The target is PaREP6, from the TACK group.

Target sequence: MEKWKKLEEEAREIRRSEADWNFIESQPPKIRAALKFYVETGDLYVASRIADMSIEEFNDLRKRAGIPNVC

Starting nanobody, numbered sequentially along the chain: QVQLQESGGGLVQAGGSLRLSCAASGSIDSIAPMGWYRQAPGKQREFVAISYRGIDFDAGSVKGRFTISRDNAKNTVYLQMNSLEPEDTAVYYCNVWWNGRDYWGQGTQVTVSA

Folding the sequences together gives this model.
Amino acid sequence: MEKWKKLEEEAREIRRSEADWNFIESQPPKIRAALKFYVETGDLYVASRIADMSIEEFNDLRKRAGIPNVC
Amino acid sequence: QVQLQESGGGLVQAGGSLRLSCAASGSIDSIAPMGWYRQAPGKQREFVAISYRGIDFDAGSVKGRFTISRDNAKNTVYLQMNSLEPEDTAVYYCNVWWNGRDYWGQGTQVTVSA
Repeated sequence: MEKWKKLEEEAREIRRSEADWNFIESQPPKIRAALKFYVETGDLYVASRIADMSIEEFNDLRKRAGIPNVC
Repeated sequence: QVQLQESGGGLVQAGGSLRLSCAASGSIDSIAPMGWYRQAPGKQREFVAISYRGIDFDAGSVKGRFTISRDNAKNTVYLQMNSLEPEDTAVYYCNVWWNGRDYWGQGTQVTVSA
């Protein structure tokens, strides 16, 4: 049993279910893409680069989008 | 060091298709994020698609028309672009994030005529 993959899938589902999709869908295309990428991967750094902002700035955006920091 | 080589760009009529390729040379891990960005004249560089840890993800503006794929054995990513529109005209850049650094290709021009 690949426990690591099961935990990753569970974390992804938590991010998907708790995210504020109205907020995410209302964002400009670049920001929307970055938030959706974060929902799918939990990778804060790569998501911040897609959004063209600092990790600190993106982390604040993640919080506003209701996306829990679970990986 | 990592070097990226894009190919497959060109001139195509609206509604047409192109397939871009980007091969990475040097030592990179097969899990490194690899993807595509584009930049039209006078505009900021724009995210197009990324392949990372078995997840292929594209920007909403190209959803349904562009498909990224990856061959980890060759450290190569592809961008299949269908139903091309004049607004897709841009220089397309390959990107990989590896060992704390961004690496960028030289870019390949895609021009879509009406």

All structures and effects described here came from a prediction model, not from measurement, and real binding may differ.

## Round 1: position 52

The first swap was tyrosine 52 to aspartate, in the binder's CDR2. Tyr52 had rested against the target's loop residue Asp43 and hydrogen-bonded to it. This swap was predicted to improve binding, and it became the baseline. Asp52 touched the target's Phe37 and Asp43. Losing a hydrogen bond and bringing like charges together would normally hurt, so the contacts don't explain the gain.

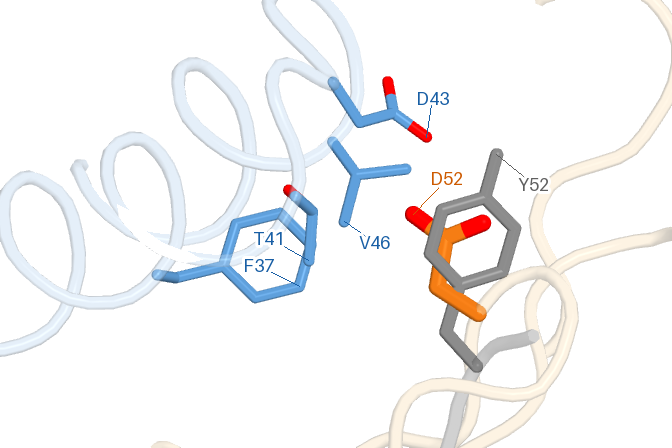
Tyrosine 52 to aspartate, with the old side chain gray, the new one orange, and target residues Phe37, Thr41, Asp43 and Val46 blue. The close-ups each come from a single predicted structure, whose polar contacts are dashed; only those that persist from model to model count as bonds in the text.

## Round 2: positions 57 and 102

Phenylalanine 57 to tyrosine, in CDR2, came with aspartate 102 to glutamate, in CDR3. Phe57 had lain against the target's helical Lys36, Phe37 and Glu40, while Asp102 formed a salt bridge with its Arg49. This variant was dropped, with far worse predicted binding. The model could not place it reliably, and this round alone could not say which swap was responsible.

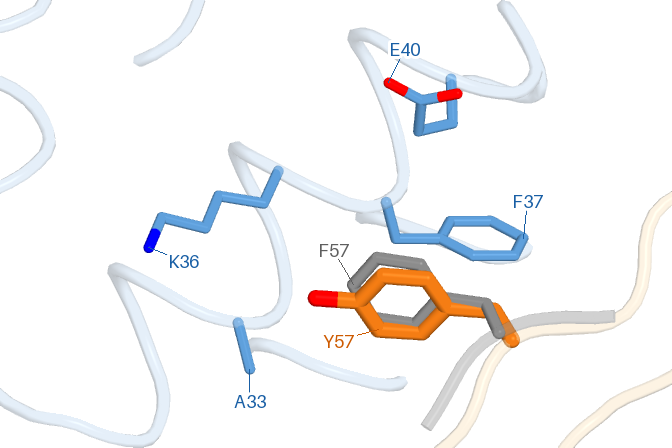
Phenylalanine 57 to tyrosine, with the target's Ala33, Lys36, Phe37 and Glu40.

## Round 3: positions 52 and 57

Aspartate 52 to glutamate was paired with phenylalanine 57 to isoleucine. Asp52 had touched the target's Phe37 and Asp43, and Phe57 its Lys36, Phe37 and Glu40. Against the baseline, the predicted outcome was a loss. Glu52 kept the same neighbors, but Ile57 reached only the target's Ala33 and Phe37. Elsewhere, the binder's Trp97 left the target's Arg49, while new polar links formed to its Glu8 and Tyr45. Poorer coverage of the helix may have mattered, though neither swap was isolated.

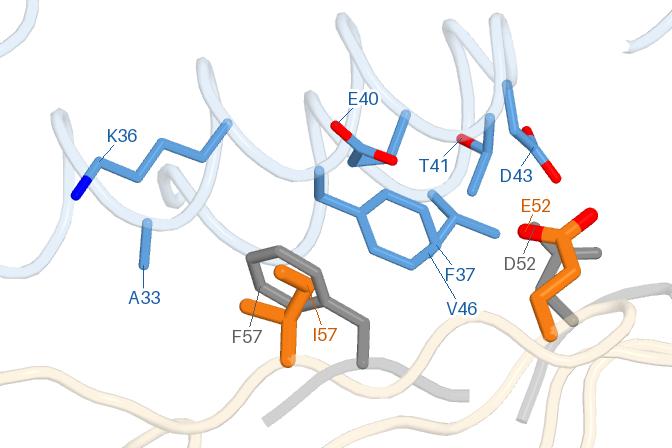
Aspartate 52 to glutamate and phenylalanine 57 to isoleucine, with target residues including Ala33, Phe37 and Asp43.

## Round 4: positions 101 and 102

CDR3 received arginine 101 to valine and aspartate 102 to glutamate. Arg101 had no lasting target contact, and Asp102 was paired with the target's Arg49. The model suggested tighter binding, so both swaps joined the baseline. Val101 also stayed clear of the target, and Glu102 only grazed Arg49. The contacts offered no explanation, and the credit could not be divided.

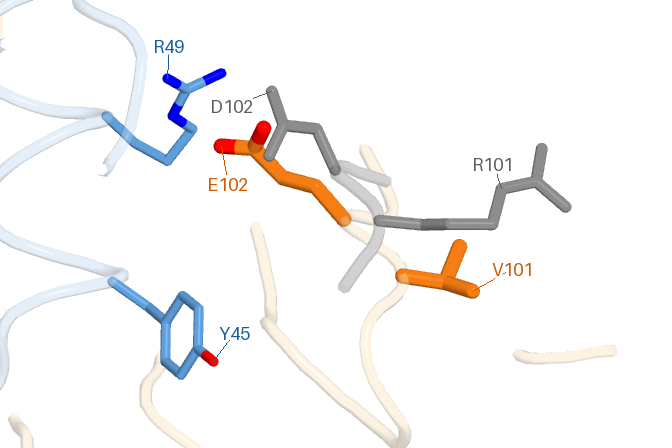
Aspartate 102 to glutamate and arginine 101 to valine, with the target's Tyr45 and Arg49.

## Round 5: position 53

Next came arginine 53 to lysine, in CDR2, where Arg53 had only brushed the target's Asp43. The model said interface strength was about unchanged, and the baseline kept arginine. Lys53 hydrogen-bonded to the backbone of the target's Thr41. Both side chains are long and positive, which probably suited the acidic surroundings.

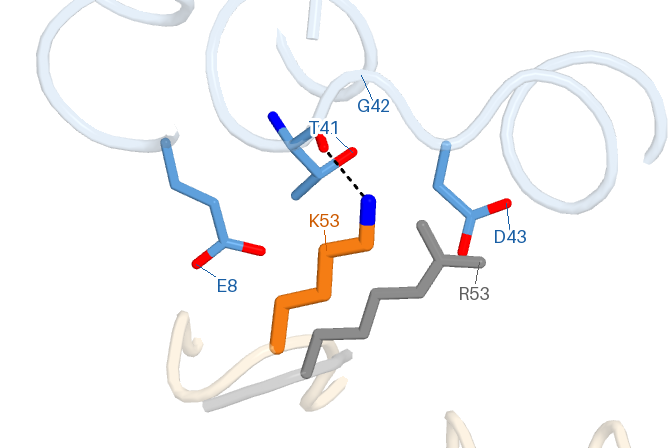
Arginine 53 to lysine, with the target's Glu8, Thr41, Gly42 and Asp43.

## Round 6: position 53

Arginine 53 to isoleucine changed the same residue at the edge of the target's Asp43. With this swap included, the binder was expected to fall far short of the baseline. Ile53 made only glancing contact with the target's Glu8, Thr41 and Asp43. Positive charge may have mattered here more than arginine's light contact suggested.

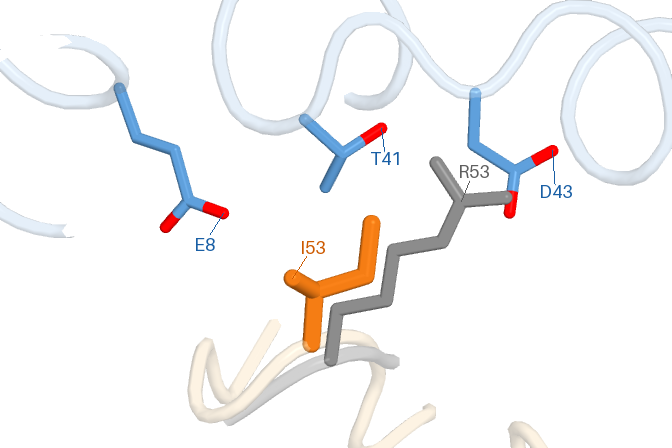
Arginine 53 to isoleucine, with the target's Glu8, Thr41 and Asp43.

## Round 7: position 57

Consider phenylalanine 57 to arginine, replacing the ring that covered the target's Lys36, Phe37 and Glu40. It was predicted to worsen binding greatly. No dependable binding position emerged. Arginine could in principle pair with Glu40, but that apparently could not replace hydrophobic packing against the helix.

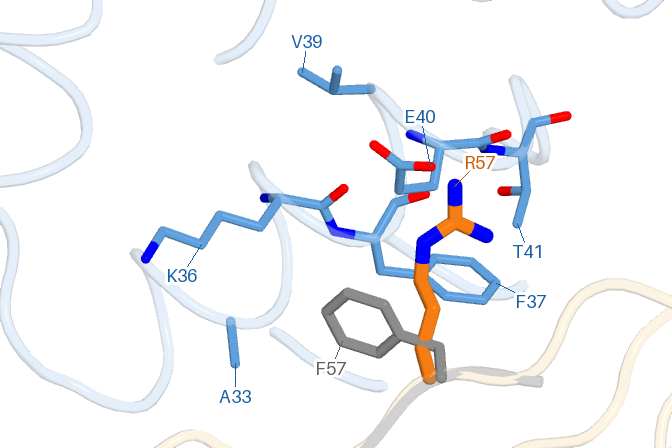
Phenylalanine 57 to arginine, laid onto the earlier design's pose, with target residues including Lys36, Phe37 and Glu40.

## Round 8: positions 53 and 57

Arginine 53 to asparagine accompanied phenylalanine 57 to leucine. Arg53 had skimmed the target's Asp43, and Phe57 had sat on its Lys36, Phe37 and Glu40. The variant was a drop, expected to bind far worse. Its placement was uncertain, and with a charge and a ring removed together, either could have mattered.

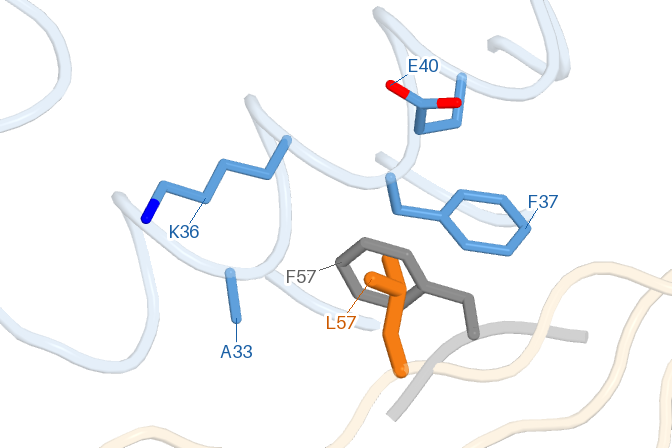
Phenylalanine 57 to leucine, with the target's Ala33, Lys36, Phe37 and Glu40.

## Round 9: position 57

Phenylalanine 57 to glycine removed the side chain facing the target's Lys36, Phe37 and Glu40. The computed result, relative to the baseline, was a large loss. The model settled on no clear complex. Glycine presumably left the helix uncovered and may also have loosened the binder's backbone.

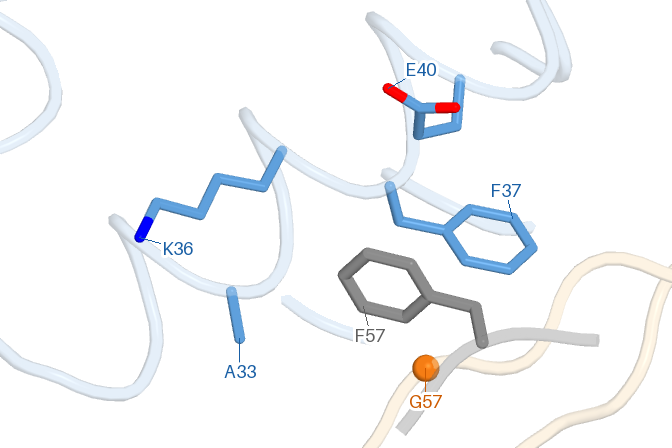
Phenylalanine 57 to glycine, with the target's Ala33, Lys36, Phe37 and Glu40.

## Round 10: position 57

Phenylalanine 57 to leucine was then tried alone, again replacing the contact with the target's Lys36, Phe37 and Glu40. By prediction, it left the binder holding on much less tightly. There was no reliable placement, suggesting that hydrophobicity without the flat ring was insufficient. Leucine alone could account for round 8, leaving asparagine's effect there unknown.

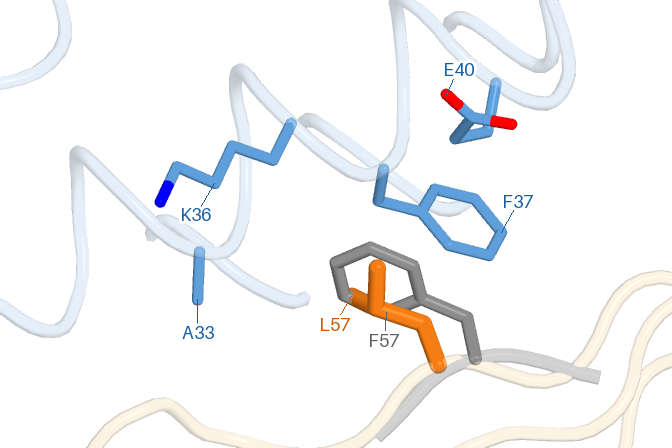
The single swap of phenylalanine 57 to leucine, with the target's Ala33, Lys36, Phe37 and Glu40.

## Round 11: positions 31 and 52

Isoleucine 31 to serine, in CDR1, was combined with aspartate 52 to tyrosine. Ile31 had no persistent target contact, while Asp52 touched the target's Phe37 and Asp43. The model said the pair weakened the interface. Ser31 stayed off the target. Tyr52 met the target's Phe37 and Thr41 and hydrogen-bonded to its Asp43, while the binder's Ile55 lost Thr41. New contacts also appeared at the target's Ala33 and Glu8. Round 1 made tyrosine the likelier cause.

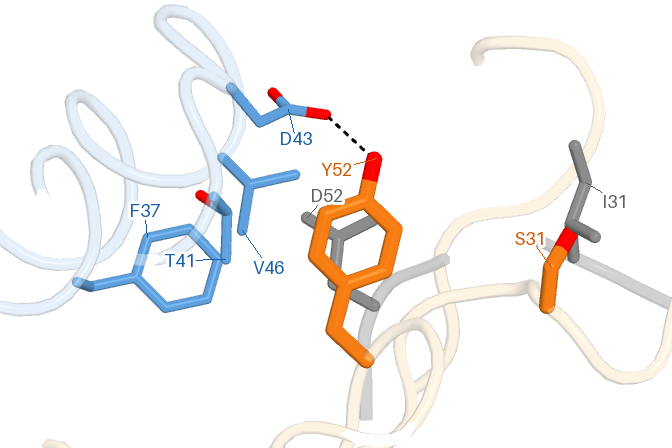
Aspartate 52 to tyrosine and isoleucine 31 to serine, with the target's Phe37, Thr41, Asp43 and Val46.

## Round 12: position 57

Phenylalanine 57 to glutamine again altered the residue lying on the target's Lys36, Phe37 and Glu40. Carrying this swap, the binder was predicted to trail the baseline badly. The model could not dock it convincingly. A flexible polar amide was probably a poor partner for Phe37's ring.

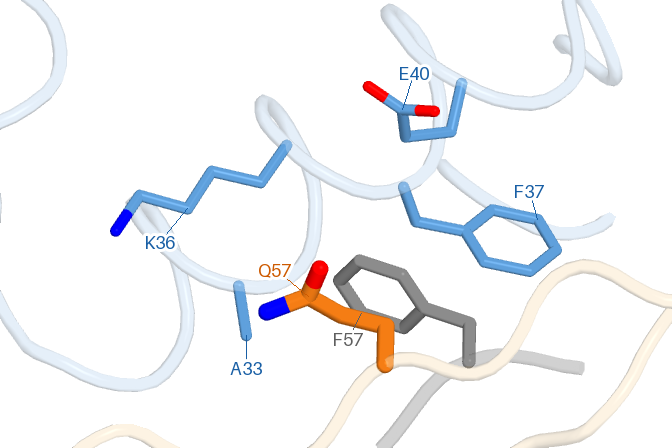
Phenylalanine 57 to glutamine, with the target's Ala33, Lys36, Phe37 and Glu40.

## Round 13: position 53

Take arginine 53 to tyrosine, at a position that had only lightly touched the target's Asp43. Modelled binding became much worse. Tyr53 grazed Asp43 just as arginine had, so the contacts did not explain it. With lysine tolerated and isoleucine not, the missing positive charge was the simplest inference.

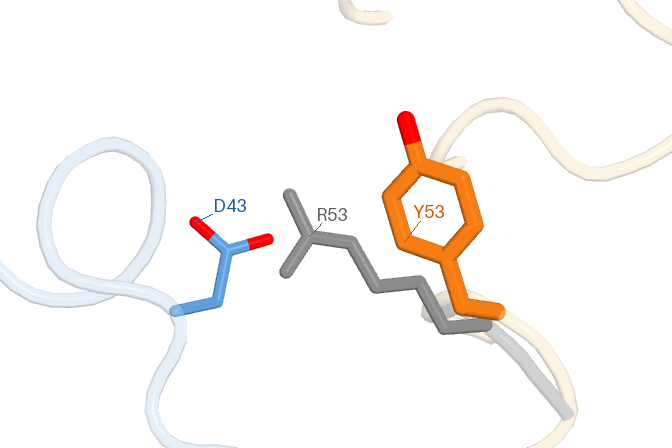
Arginine 53 to tyrosine, with the target's Asp43.

## Round 14: positions 52 and 102

Aspartate 52 to tyrosine and glutamate 102 to aspartate restored two starting residues. Asp52 had touched the target's Phe37 and Asp43, and Glu102 had skimmed its Arg49. This variant was set aside, with worse predicted binding. Yet Tyr52 hydrogen-bonded to Asp43 and touched the target's Val46, Asp102 regained its salt bridge, and the binder's Trp97 hydrogen-bonded to the target's Tyr45. Those contacts didn't explain the loss, though it agreed with round 1.

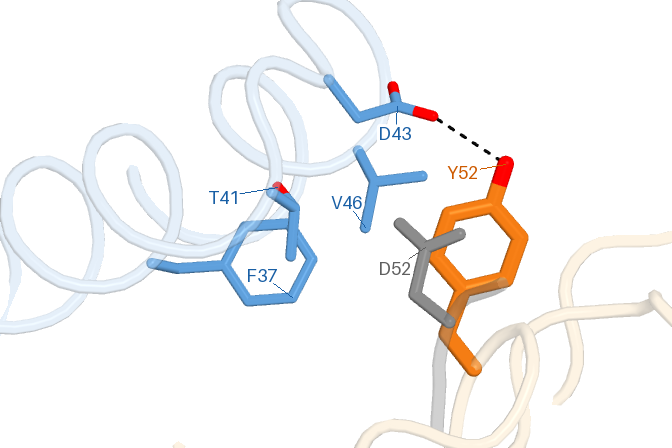
Aspartate 52 to tyrosine, with the target's Phe37, Thr41, Asp43 and Val46.

## Round 15: position 97

Tryptophan 97 to leucine changed a CDR3 residue resting on the target's helical Val46 and Arg49. The predicted outcome against the baseline was a gain, and leucine was carried forward. Leu97 kept those contacts and added the target's Tyr45, while the binder's Arg53 settled against the target's Asp43. The smaller hydrophobic side chain may have let the surfaces fit more closely.

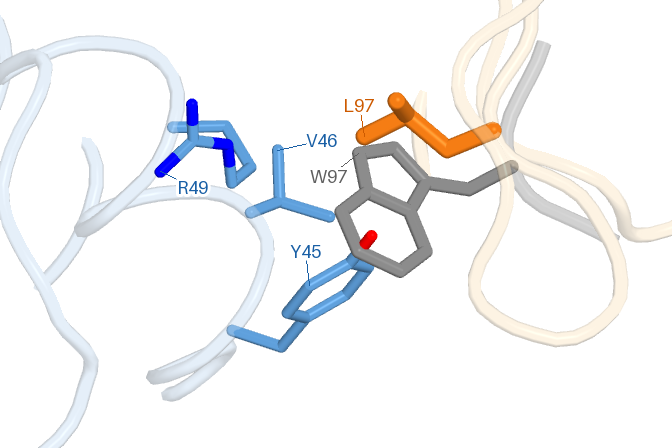
Tryptophan 97 to leucine, with the target's Tyr45, Val46 and Arg49.

## Round 16: positions 50 and 57

In CDR2, isoleucine 50 to tyrosine came with phenylalanine 57 to isoleucine. Both old residues had touched the target's Phe37, and Phe57 also covered its Ala33, Lys36 and Glu40. The pair was expected to leave the binder far more loosely attached. No trustworthy complex emerged. Packing around Phe37 was probably disrupted, but the swaps could not be judged separately.

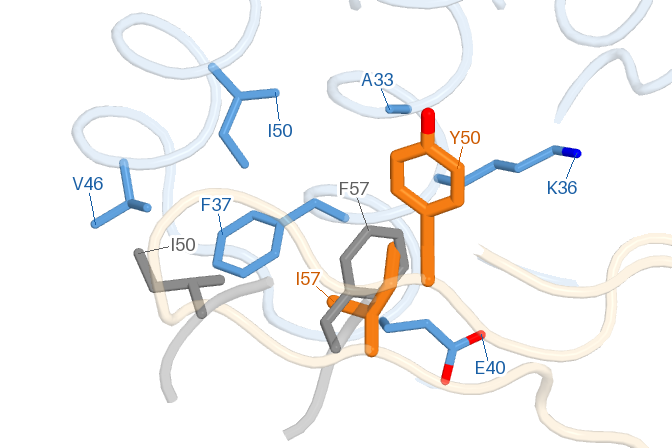
Phenylalanine 57 to isoleucine and isoleucine 50 to tyrosine, with target residues including Phe37, Val46 and Ile50.

## Round 17: position 52

Aspartate 52 to asparagine neutralized a residue touching the target's Phe37 and sitting near its Asp43. According to the model, this weakened the interface. Asn52 kept Phe37 and hydrogen-bonded to Asp43, but the binder's Arg53 lost its contact with Asp43 and its bond to the target's Thr41 backbone. Since asparagine is about aspartate's size, the charge itself may have helped, perhaps by positioning Arg53.

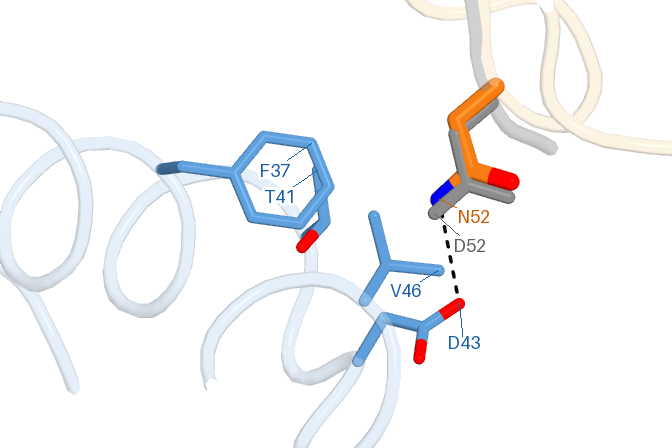
Aspartate 52 to asparagine, with the target's Phe37, Thr41, Asp43 and Val46.

## Round 18: position 57

Phenylalanine 57 to tyrosine, now alone, added a hydroxyl to the ring on the target's Ala33, Lys36, Phe37 and Glu40. With it in place, the binder was predicted to perform far below the baseline. Its position on the target was unresolved. The site may have lacked room or a partner for the hydroxyl, which could also explain round 2.

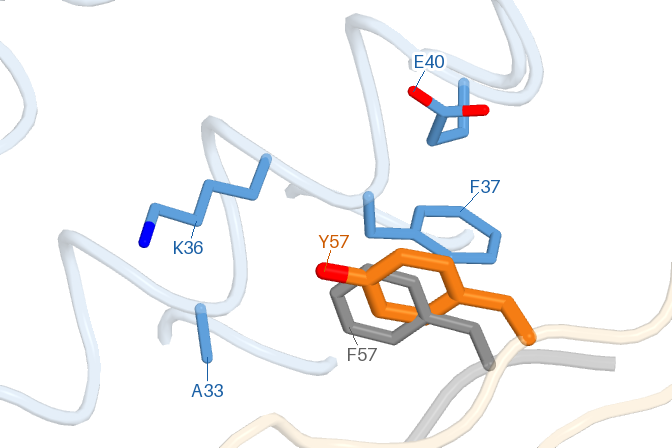
Phenylalanine 57 to tyrosine on its own, with the target's Ala33, Lys36, Phe37 and Glu40.

## Round 19: positions 31 and 58

Consider isoleucine 31 to serine with aspartate 58 to alanine, in CDR1 and CDR2, where neither old residue had regularly touched the target. Predicted binding improved, and both swaps entered the baseline. The new residues made no steady contact either, and the binder's Arg53 lost its bond to the target's Thr41 backbone. Any benefit was presumably indirect and could not be assigned to one swap.

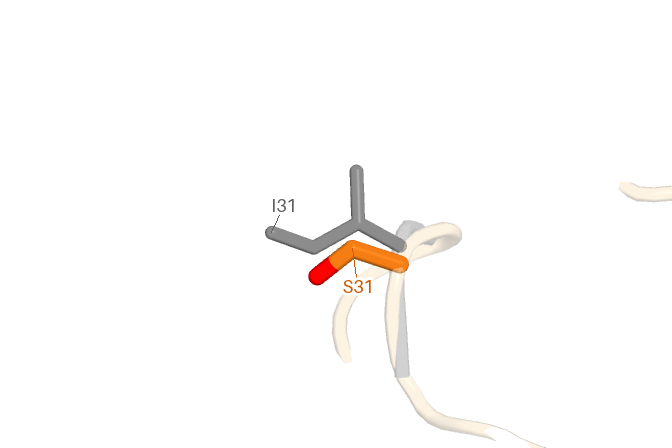
Isoleucine 31 to serine, with no target residue close enough to be drawn.

## What the predictions favor

The best design came from round 19 and was predicted to bind far better than the start, with a confidently modelled interface. It carried Ser31, Asp52, Ala58, Leu97, Val101 and Glu102.

Final sequence: QVQLQESGGGLVQAGGSLRLSCAASGSIDSSAPMGWYRQAPGKQREFVAISDRGIDFAAGSVKGRFTISRDNAKNTVYLQMNSLEPEDTAVYYCNVLWNGVEYWGQGTQVTVSA

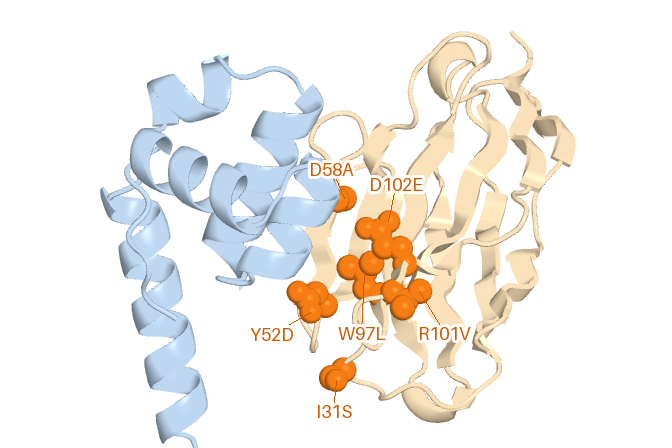
The whole final complex, with the target pale blue, the binder pale orange, and side chains that differ from the start as orange spheres.

The predictions favored hydrophobic packing on the target's helices, supported by charged contacts. The binder's Phe57 covered the target's Ala33, Lys36, Phe37 and Glu40, and every variant replacing it fared worse. Leucine was preferred to tryptophan at binder position 97, against the target's Tyr45, Val46 and Arg49. The binder's Pro33, Phe47, Ile50 and Ile55 added contacts with the target's Val46, Ile50, Phe37 and Thr41, respectively, but were never varied alone.

Near the target's Asp43, the model favored aspartate at binder position 52 and a positive side chain at 53, where arginine ended in a salt bridge with Asp43. The binder's Glu102 likewise paired with the target's Arg49, though its advantage over aspartate was never isolated.

The predictions argued against anything but phenylalanine at 57, isoleucine or tyrosine at 53, and tyrosine or asparagine at 52, even when those last two offered a hydrogen bond to the target.